Biochemist: What is the target, and how does the starting design sit on it?

Structural biologist: The target is ketosteroid isomerase from a Deltaproteobacteria bacterium: MRATHGSIDPGDPWMKTVKEATPTPAQPAQHAGLSSFRLMSTGKKEEWIALFAEDCLFEDPVGVSPLDPAGKGHRKSGLAAFWEKSIGLGKMTVECRKAKPRGKECAFLVDSKNEVAGYPPLEVEAIVIYRVNDAGKIISVRAFWEYDTSVQSTLPV

Biochemist: And the binder?

Structural biologist: It is a 63-residue helical minibinder: GISEEARKALIFAVQYIRHKKIKGEPKEELEEKMEVFLELMKKLDEEAKEVLKKEFDKILAAM

Predicted starting complex, target first:
């Protein structure tokens, strides 16, 4: 059983709010990850991509998968395709259950749900590590969750 | 051909089953979900249903 937390106040200090024209957040990777989850949950594809540095590496899941058959991750130029074949398949919601920030890195425990009308929802629990650069742009996302790679798909994508 | 809506549904259904399989969901429960997906796909696009059935057969054969 995961550690019990007390009631979470909407103003809880670990839930940072970004203000226009504000200084660098104290926990920039946590801020970037929470922004990423919010943008995924609100369908903001281009704003989501804009969070990423030009030299980023996005791995979701880490390792070999149908969307990453070489297991090398996705560069920024591949994020639009990744969105269309994963996040954007339906209505995505991503909820942060826990965040453990260390400045330019943050580990998250997240629950995602992807819903297509009339279909059972796809629910995934993942551990996700975000890293950002000095500008607060995402340079690394490593999502750890289980995916069956034992069967080669021939879907037309 | 297969519409964009049907393509997304195909990808979703296969992702669903492959994730549940690796998480240890029993074969009987996977087969029940497969039938739900096939029924819904038939209503959307008969050609897409046949594509989905072939993918599901491959997954079952690997079990």
């Amino acid at each position: 059983m995961r550690a019990t937390h007390g009631s979470i106040d909407p103003g809880d200090p670990w839930m940072k709010t970004v203000k226009e024209a504000t200084p660098t957040p104290a926990q920039p990777a946590q801020h970037a990850g929470l922004s990423s989850f919010r943008l995924m949950s609100t369908g903001k594809k281009e704003e989501w991509i804009a969070l990423f540095a030009e030299d980023c590496l996005f791995e979701d899941p880490v390792g070999v998968s149908p969307l990453d058959p070489a297991g090398k991750g996705h560069r920024k130029s591949g994020l639009a395709a990744f969105w269309e074949k994963s996040i954007g398949l339906g209505k995505m919601t991503v909820e942060c259950r826990k965040a453990k920030p260390r400045g330019k890195e943050c580990a998250f425990l997240v629950d995602s749900k992807n819903e297509v009308a009339g279909y059972p929802p796809l629910e995934v629990e993942a551990i996700v590590i975000y890293r950002v650069n000095d500008a607060g742009k995402i340079i690394s996302v490593r999502a750890f969750w289980e995916y069956d790679t034992s069967v080669q798909s021939t879907l037309p994508v | 051909g297969i519409s964009e809506e049907a393509r997304k549904a195909l990808i979703f259904a296969v992702q669903y089953i492959r994730h549940k399989k690796i998480k240890g969901e029993p074969k009987e429960e996977l087969e029940e979900k497969m039938e739900v997906f096939l029924e819904l796909m038939k209503k959307l696009d008969e050609e897409a249903k046949e594509v989905l059935k072939k993918e599901f057969d491959k997954i079952l054969a690997a079990m």

All structures and outcomes here are computed predictions, unverified by measurement. Helix 1 supplies most contacts, lying against the target's Tyr119 to Leu122 stretch and its tail from Trp145 onward. Helix 2 rests on target Tyr119 and Pro120, and helix 3 reaches target Thr154 and Leu155.

Biochemist: Taking this design as the baseline, how does the swap L44M affect binding strength?

Structural biologist: Predicted strength is essentially unaffected. Leucine and methionine at this helix 2 position both only graze target Tyr119, so probably little depends on the choice. Leu44 stays.

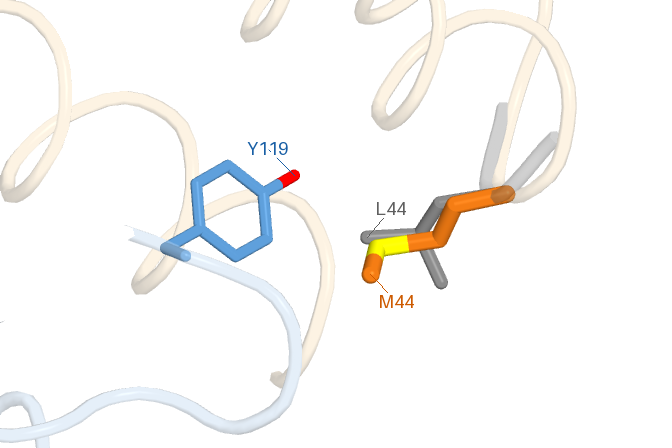
L44M beside target Tyr119, with the old side chain gray, the new one orange and target residues blue. Throughout, dashed lines are the polar contacts of just the one model drawn; only those that persist from model to model count as bonds in the text.

Biochemist: Is L44Y harmful or helpful?

Structural biologist: Roughly neutral in the prediction. Even the larger ring hardly reaches target Tyr119, which suggests a peripheral position. The baseline stands.

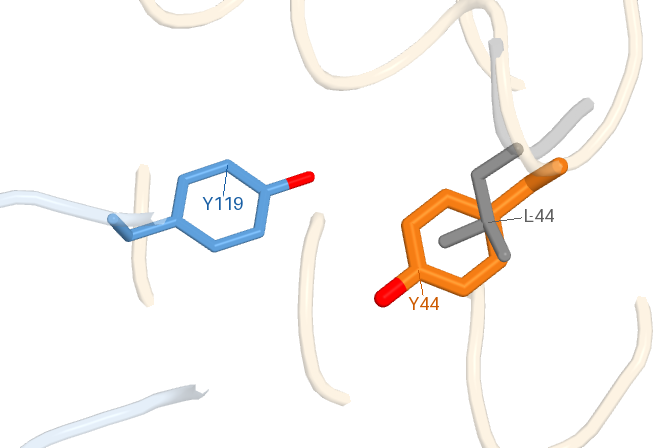
L44Y near target Tyr119.

Biochemist: Would L10S count as affinity maturation?

Structural biologist: No, predicted affinity stays flat. Serine on helix 1 still touches target Leu155, as leucine does, so a large hydrophobic group seems unnecessary here. We keep Leu10.

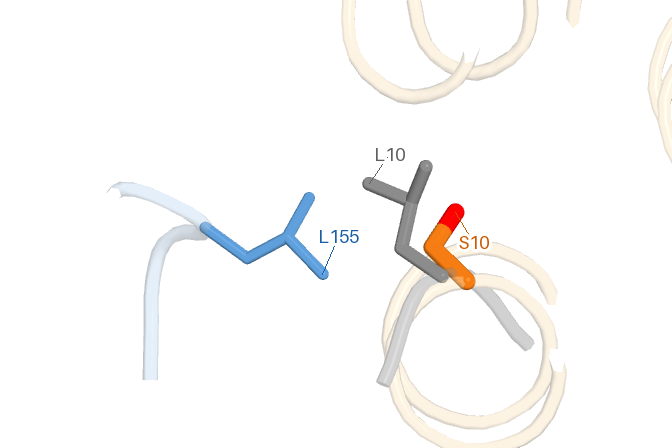
L10S next to target Leu155.

Biochemist: Does the A9F variant show enhanced affinity over the baseline?

Structural biologist: No, predicted affinity is greatly diminished. Ala9, on helix 1, just brushes target Tyr119, and with phenylalanine there is no reliable bound pose. The likely reason is too little room for a ring, so alanine remains.

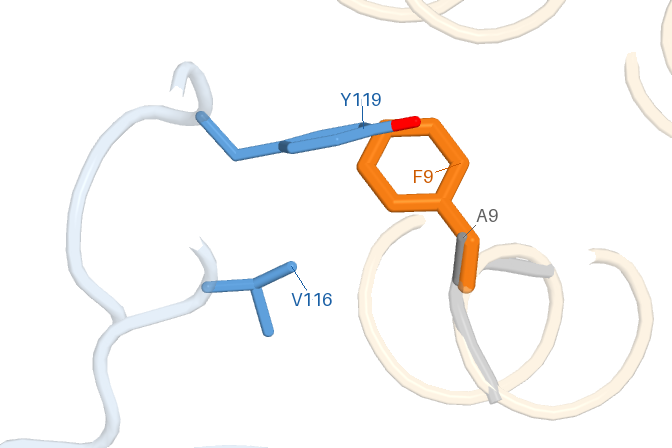
A9F laid onto the earlier pose, with target Val116 and Tyr119.

Biochemist: What is the impact of F12M+L40I?

Structural biologist: Predicted binding strength decreases, and the pair is dropped. Phe12, on helix 1, packs against target Asn114, Val116, Tyr119, Pro121 and Leu122. Methionine picks up target Leu89 but loses Tyr119 and Pro121, while Ile40, on helix 2, keeps leucine's contact with target Tyr119. Losing the flat ring could be the cost, though the swaps aren't separated.

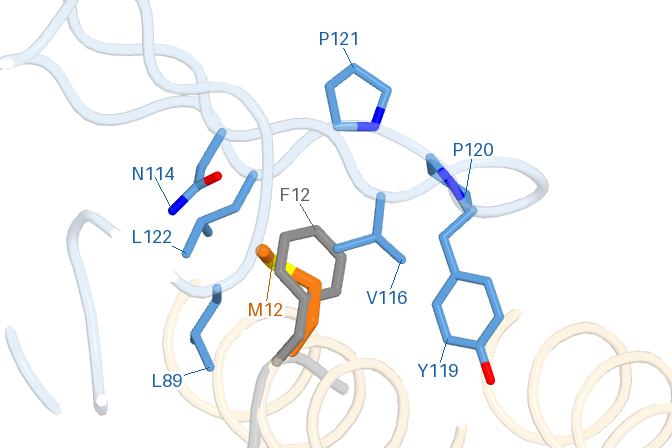
F12M among target Leu89, Asn114, Val116 and Tyr119 to Leu122.

Biochemist: Does Y16L help or harm the complex?

Structural biologist: It is predicted to be very harmful. Tyr16, on helix 1, lies against target Pro120, Pro121 and Leu122, whereas the leucine variant finds no convincing placement. Aromatic faces stack well on proline rings, which leucine probably cannot imitate. Tyr16 stays.

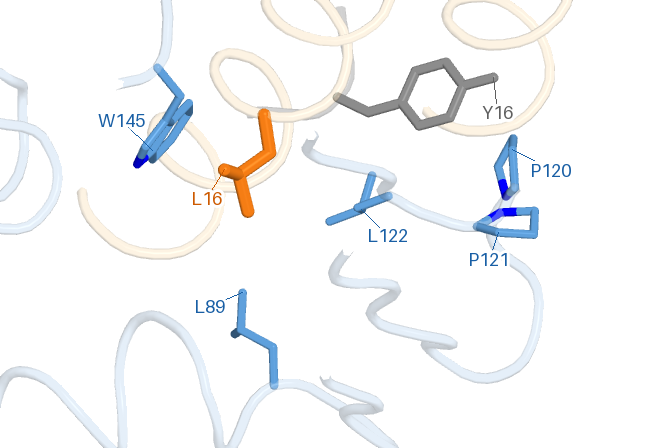
Y16L with target Pro120, Pro121 and Leu122.

Biochemist: Does R7F+E55M mature affinity?

Structural biologist: No, it severely erodes predicted affinity and is discarded. Arg7, on helix 1, only skims target Pro156, but Glu55, on helix 3, hydrogen-bonds to target Thr154 and packs on Leu155. The variant has no dependable pose. Methionine cannot replace those hydrogen bonds, although either swap could be responsible.

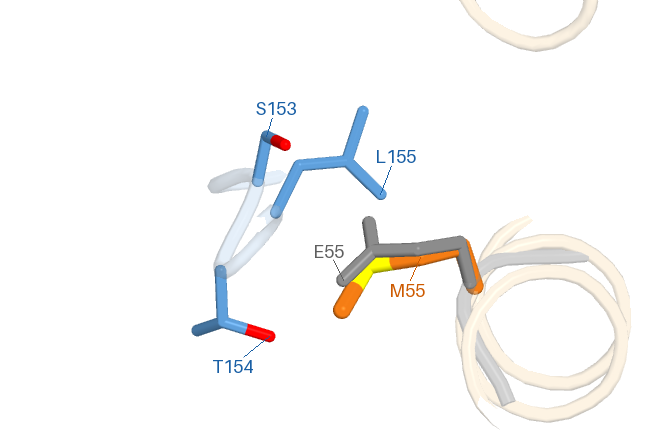
E55M laid onto the earlier pose, with target Ser153, Thr154 and Leu155.

Biochemist: Is affinity enhanced with Q15R+A62S?

Structural biologist: Yes, predicted affinity is enhanced. Gln15, on helix 1, hydrogen-bonds to the backbone of target Lys85. Arginine keeps that bond, adds others to target Tyr147 and the Pro156 backbone, and packs on target Leu67 and Leu122. Position 62, on helix 3, scarcely meets target Val151 either way. Arginine's reach and hydrogen-bond donors are the plausible explanation, but neither swap is tested alone. Both enter the baseline.

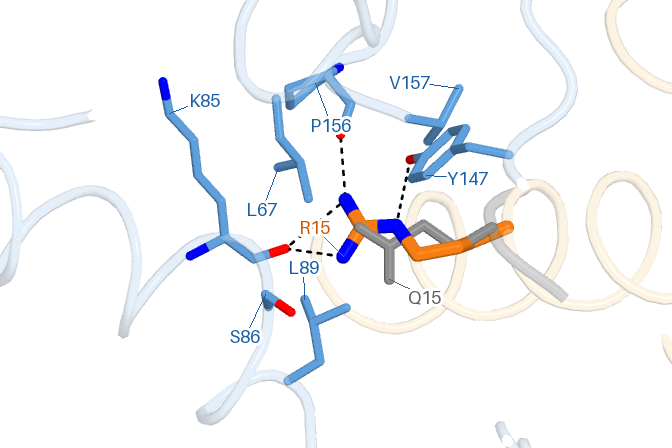
Q15R with target Leu67, Lys85, Tyr147 and Pro156.

Biochemist: What does R18H+F37Y do to binding strength?

Structural biologist: Predicted strength falls sharply. Arg18, on helix 1, hydrogen-bonds to the backbone of target Asp148 and Val151. The shorter histidine touches both and bonds to Asp148, but loses those backbone bonds, and binder Arg15 lets go of target Pro156. Tyr37, on helix 2, packs on target Tyr119 and Pro120 just as phenylalanine does. The blame can't be divided, and neither swap is kept.

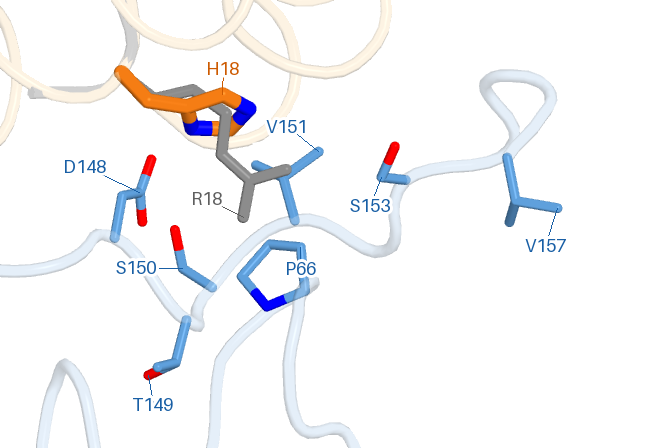
R18H with target Asp148, Val151 and Val157.

Biochemist: Is Y16M helpful or harmful?

Structural biologist: Strongly harmful, by prediction. Tyrosine's packing on target Pro120 to Leu122 gives way to an uncertain pose. A flexible hydrophobic chain apparently replaces the ring no better than a branched one, so the baseline holds.

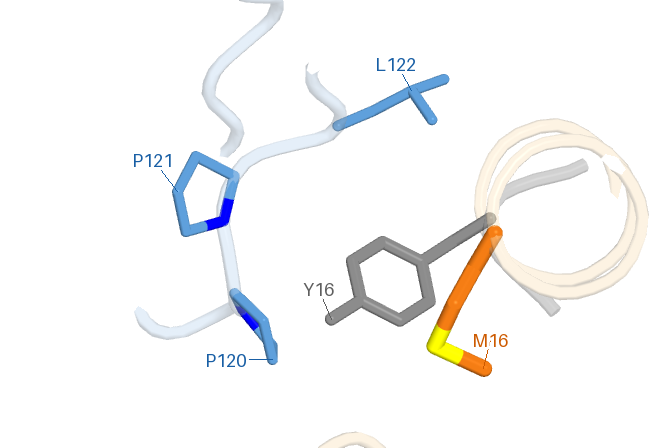
Y16M laid onto the earlier pose, with target Pro120, Pro121 and Leu122.

Biochemist: Would L40S be an affinity-maturing change?

Structural biologist: No, computed affinity is about level. Serine retains leucine's contact with target Tyr119, suggesting that this helix 2 position needs little bulk. Leu40 remains.

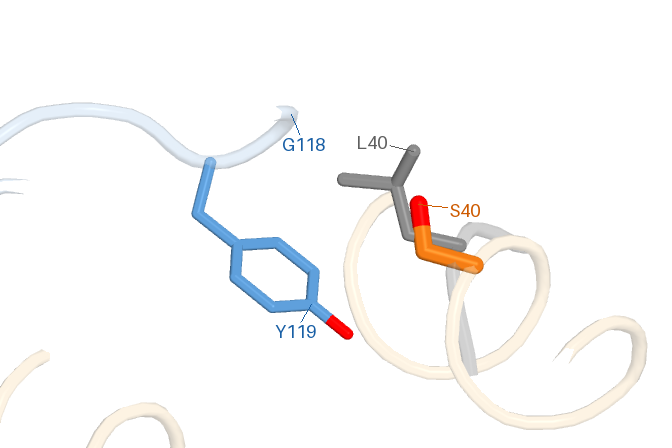
L40S near target Gly118 and Tyr119.

Biochemist: Does K8D+V36I improve on the baseline's affinity?

Structural biologist: No, predicted affinity is much diminished, and the pair is set aside. Lys8, on helix 1, forms a salt bridge with target Glu84 and packs on Leu89, while Val36, on helix 2, is only marginally in touch with target Pro120. The variant cannot be placed with confidence. Aspartate might be repelled by Glu84, but an effect of isoleucine isn't excluded.

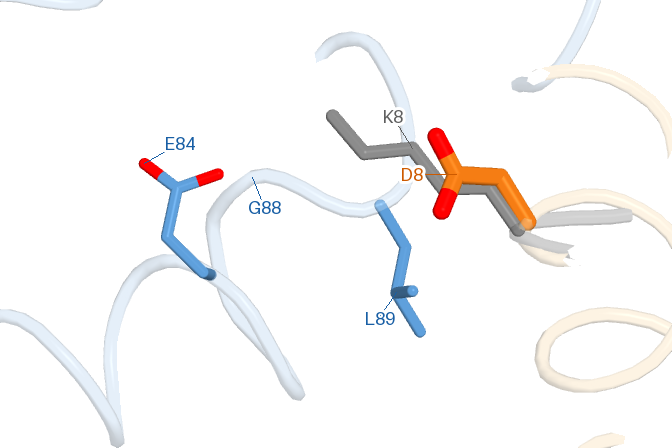
K8D laid onto the earlier pose, with target Glu84, Gly88 and Leu89.

Biochemist: How does I22G affect binding strength?

Structural biologist: Predicted strength increases, and Gly22 joins the baseline. Ile22, on helix 1, packs on target Glu146 and Asp148, which glycine barely reaches. Elsewhere, binder Ala9 and Phe12 gain contacts with target Tyr119 and Leu89 respectively, Arg15 trades target Leu67 for Ser86, and Lys8 loses its salt bridge. Removing a greasy group from beside acidic residues may let the helix settle, but the contacts don't clearly explain the gain.

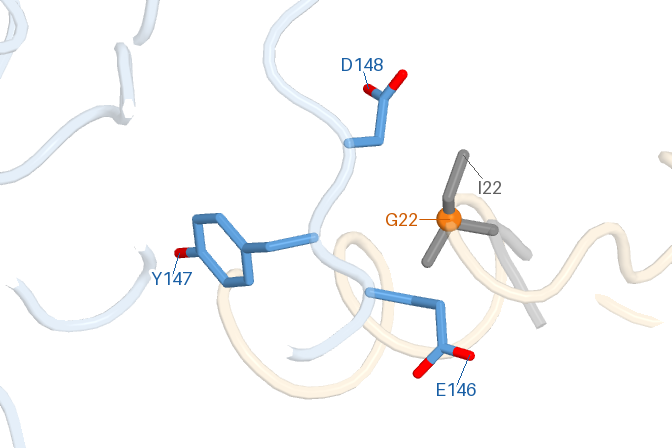
I22G with target Glu146, Tyr147 and Asp148.

Biochemist: On this baseline, is Y16L harmful or helpful?

Structural biologist: Again the prediction is very harmful. Tyrosine still lies on target Pro120 to Leu122, and leucine yields no trustworthy pose. The apparent need for the ring persists, so Tyr16 is retained.

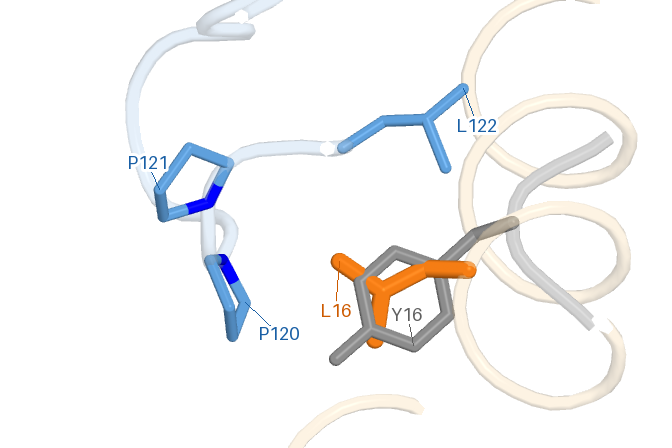
Y16L beside target Pro120, Pro121 and Leu122.

Biochemist: Would E55L mature affinity?

Structural biologist: No, predicted affinity erodes badly. Glu55 now hydrogen-bonds to target Ser153 and Thr154 and packs on Leu155, while leucine leaves the pose unresolved. This single swap suggests that helix 3 needs a polar partner for those hydroxyl-bearing residues, consistent with the earlier methionine variant. Glutamate stays.

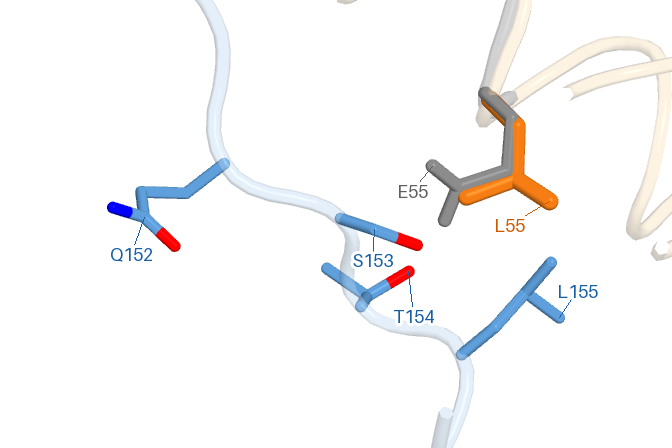
E55L laid onto the earlier pose, with target Gln152 to Leu155.

Biochemist: Does L10P+S62R show enhanced affinity?

Structural biologist: No, modelled affinity is far lower, with no credible pose. Leu10 and Ser62 make only glancing contacts, the first with target Leu155 and the second with target Ser150 and Val151. Since serine is tolerated at position 10, proline may be disrupting helix 1, though Arg62 could contribute. Neither is adopted.

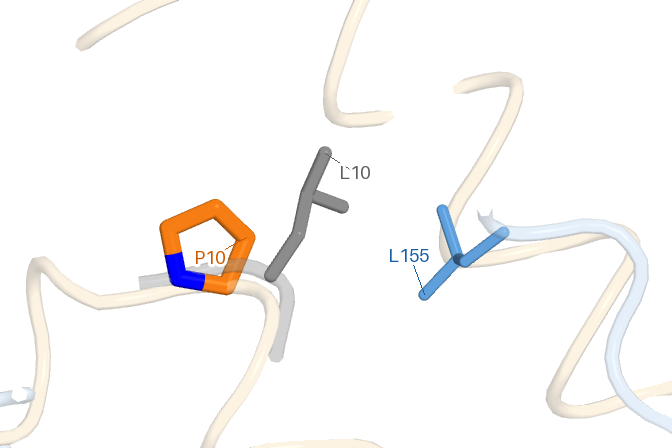
L10P laid onto the earlier pose, near target Leu155.

Biochemist: What is the impact of R15L+R18H?

Structural biologist: Predicted strength is about unchanged, so both arginines stay. Arg15 here packs on target Ser86 and Tyr147, and leucine packs on target Pro66, Leu67 and Tyr147. His18 keeps arginine's packing and its backbone-to-backbone bond with target Asp148, but loses the salt bridge there and the bond to target Val151. Leucine's packing may compensate. Either way, His18 isn't always costly, so its earlier showing may reflect Tyr37 or the different baseline.

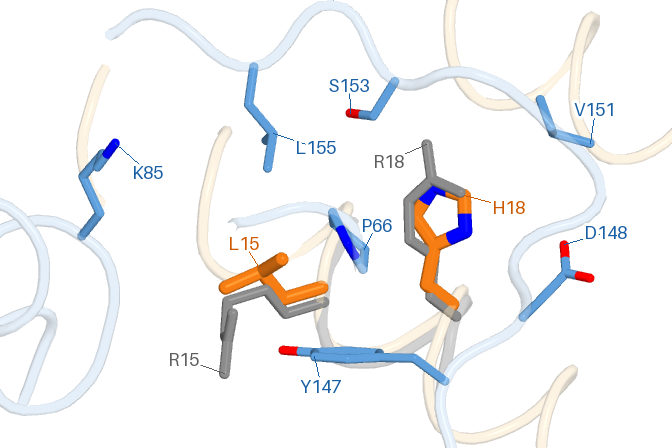
R15L+R18H with target Pro66, Tyr147, Asp148 and Val151.

Biochemist: Is F12H harmful or helpful?

Structural biologist: Helpful in the prediction, and it is kept. Histidine gives up phenylalanine's contacts with target Leu89 and Asn114, retains Val116, Pro121 and Leu122, and adds a hydrogen bond to the target's Pro120 backbone. A flat ring with a polar edge seems to suit this loop, and methionine offers neither feature.

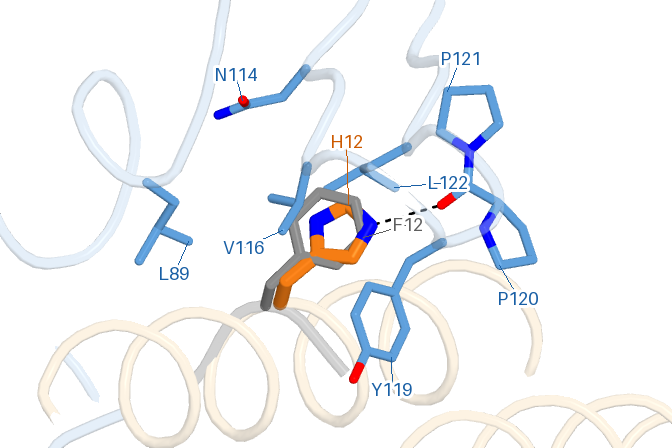
F12H with target Val116, Pro120, Pro121 and Leu122.

Biochemist: Which design is best overall?

Structural biologist: The one carrying F12H+Q15R+I22G+A62S, which is predicted to bind far better than the start and has a confidently modelled interface: GISEEARKALIHAVRYIRHKKGKGEPKEELEEKMEVFLELMKKLDEEAKEVLKKEFDKILASM

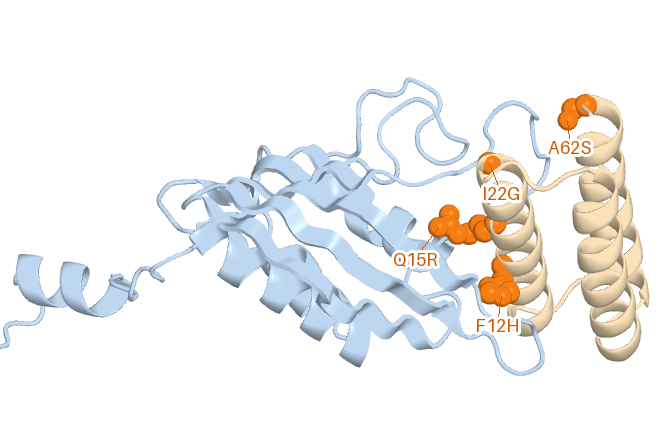
The final complex, with the target pale blue, the binder pale orange and side chains that differ from the start as orange spheres.

Biochemist: So what does this target want from a binder?

Structural biologist: The predictions favor a helix presenting rings to the target's proline-rich loop: tyrosine at binder position 16 and a hydrogen-bonding histidine at 12, with a small residue at 9. Along the target's tail, they favor glycine over isoleucine at 22 and glutamate at 55 for target Ser153 and Thr154. Arginines at 15 and 18 contact the target around Tyr147 and Asp148, although leucine and histidine together do about as well. Binder Ile11, His19 and Lys21 also line the interface, but are never varied.

Positions 10 and 40 tolerate serine, and 44 accepts larger side chains. The predictions argue against bulk at 9, nonaromatic replacements at 16 and hydrophobic ones at 55. Aspartate at 8 and proline at 10 also look risky, though that evidence comes only from paired swaps.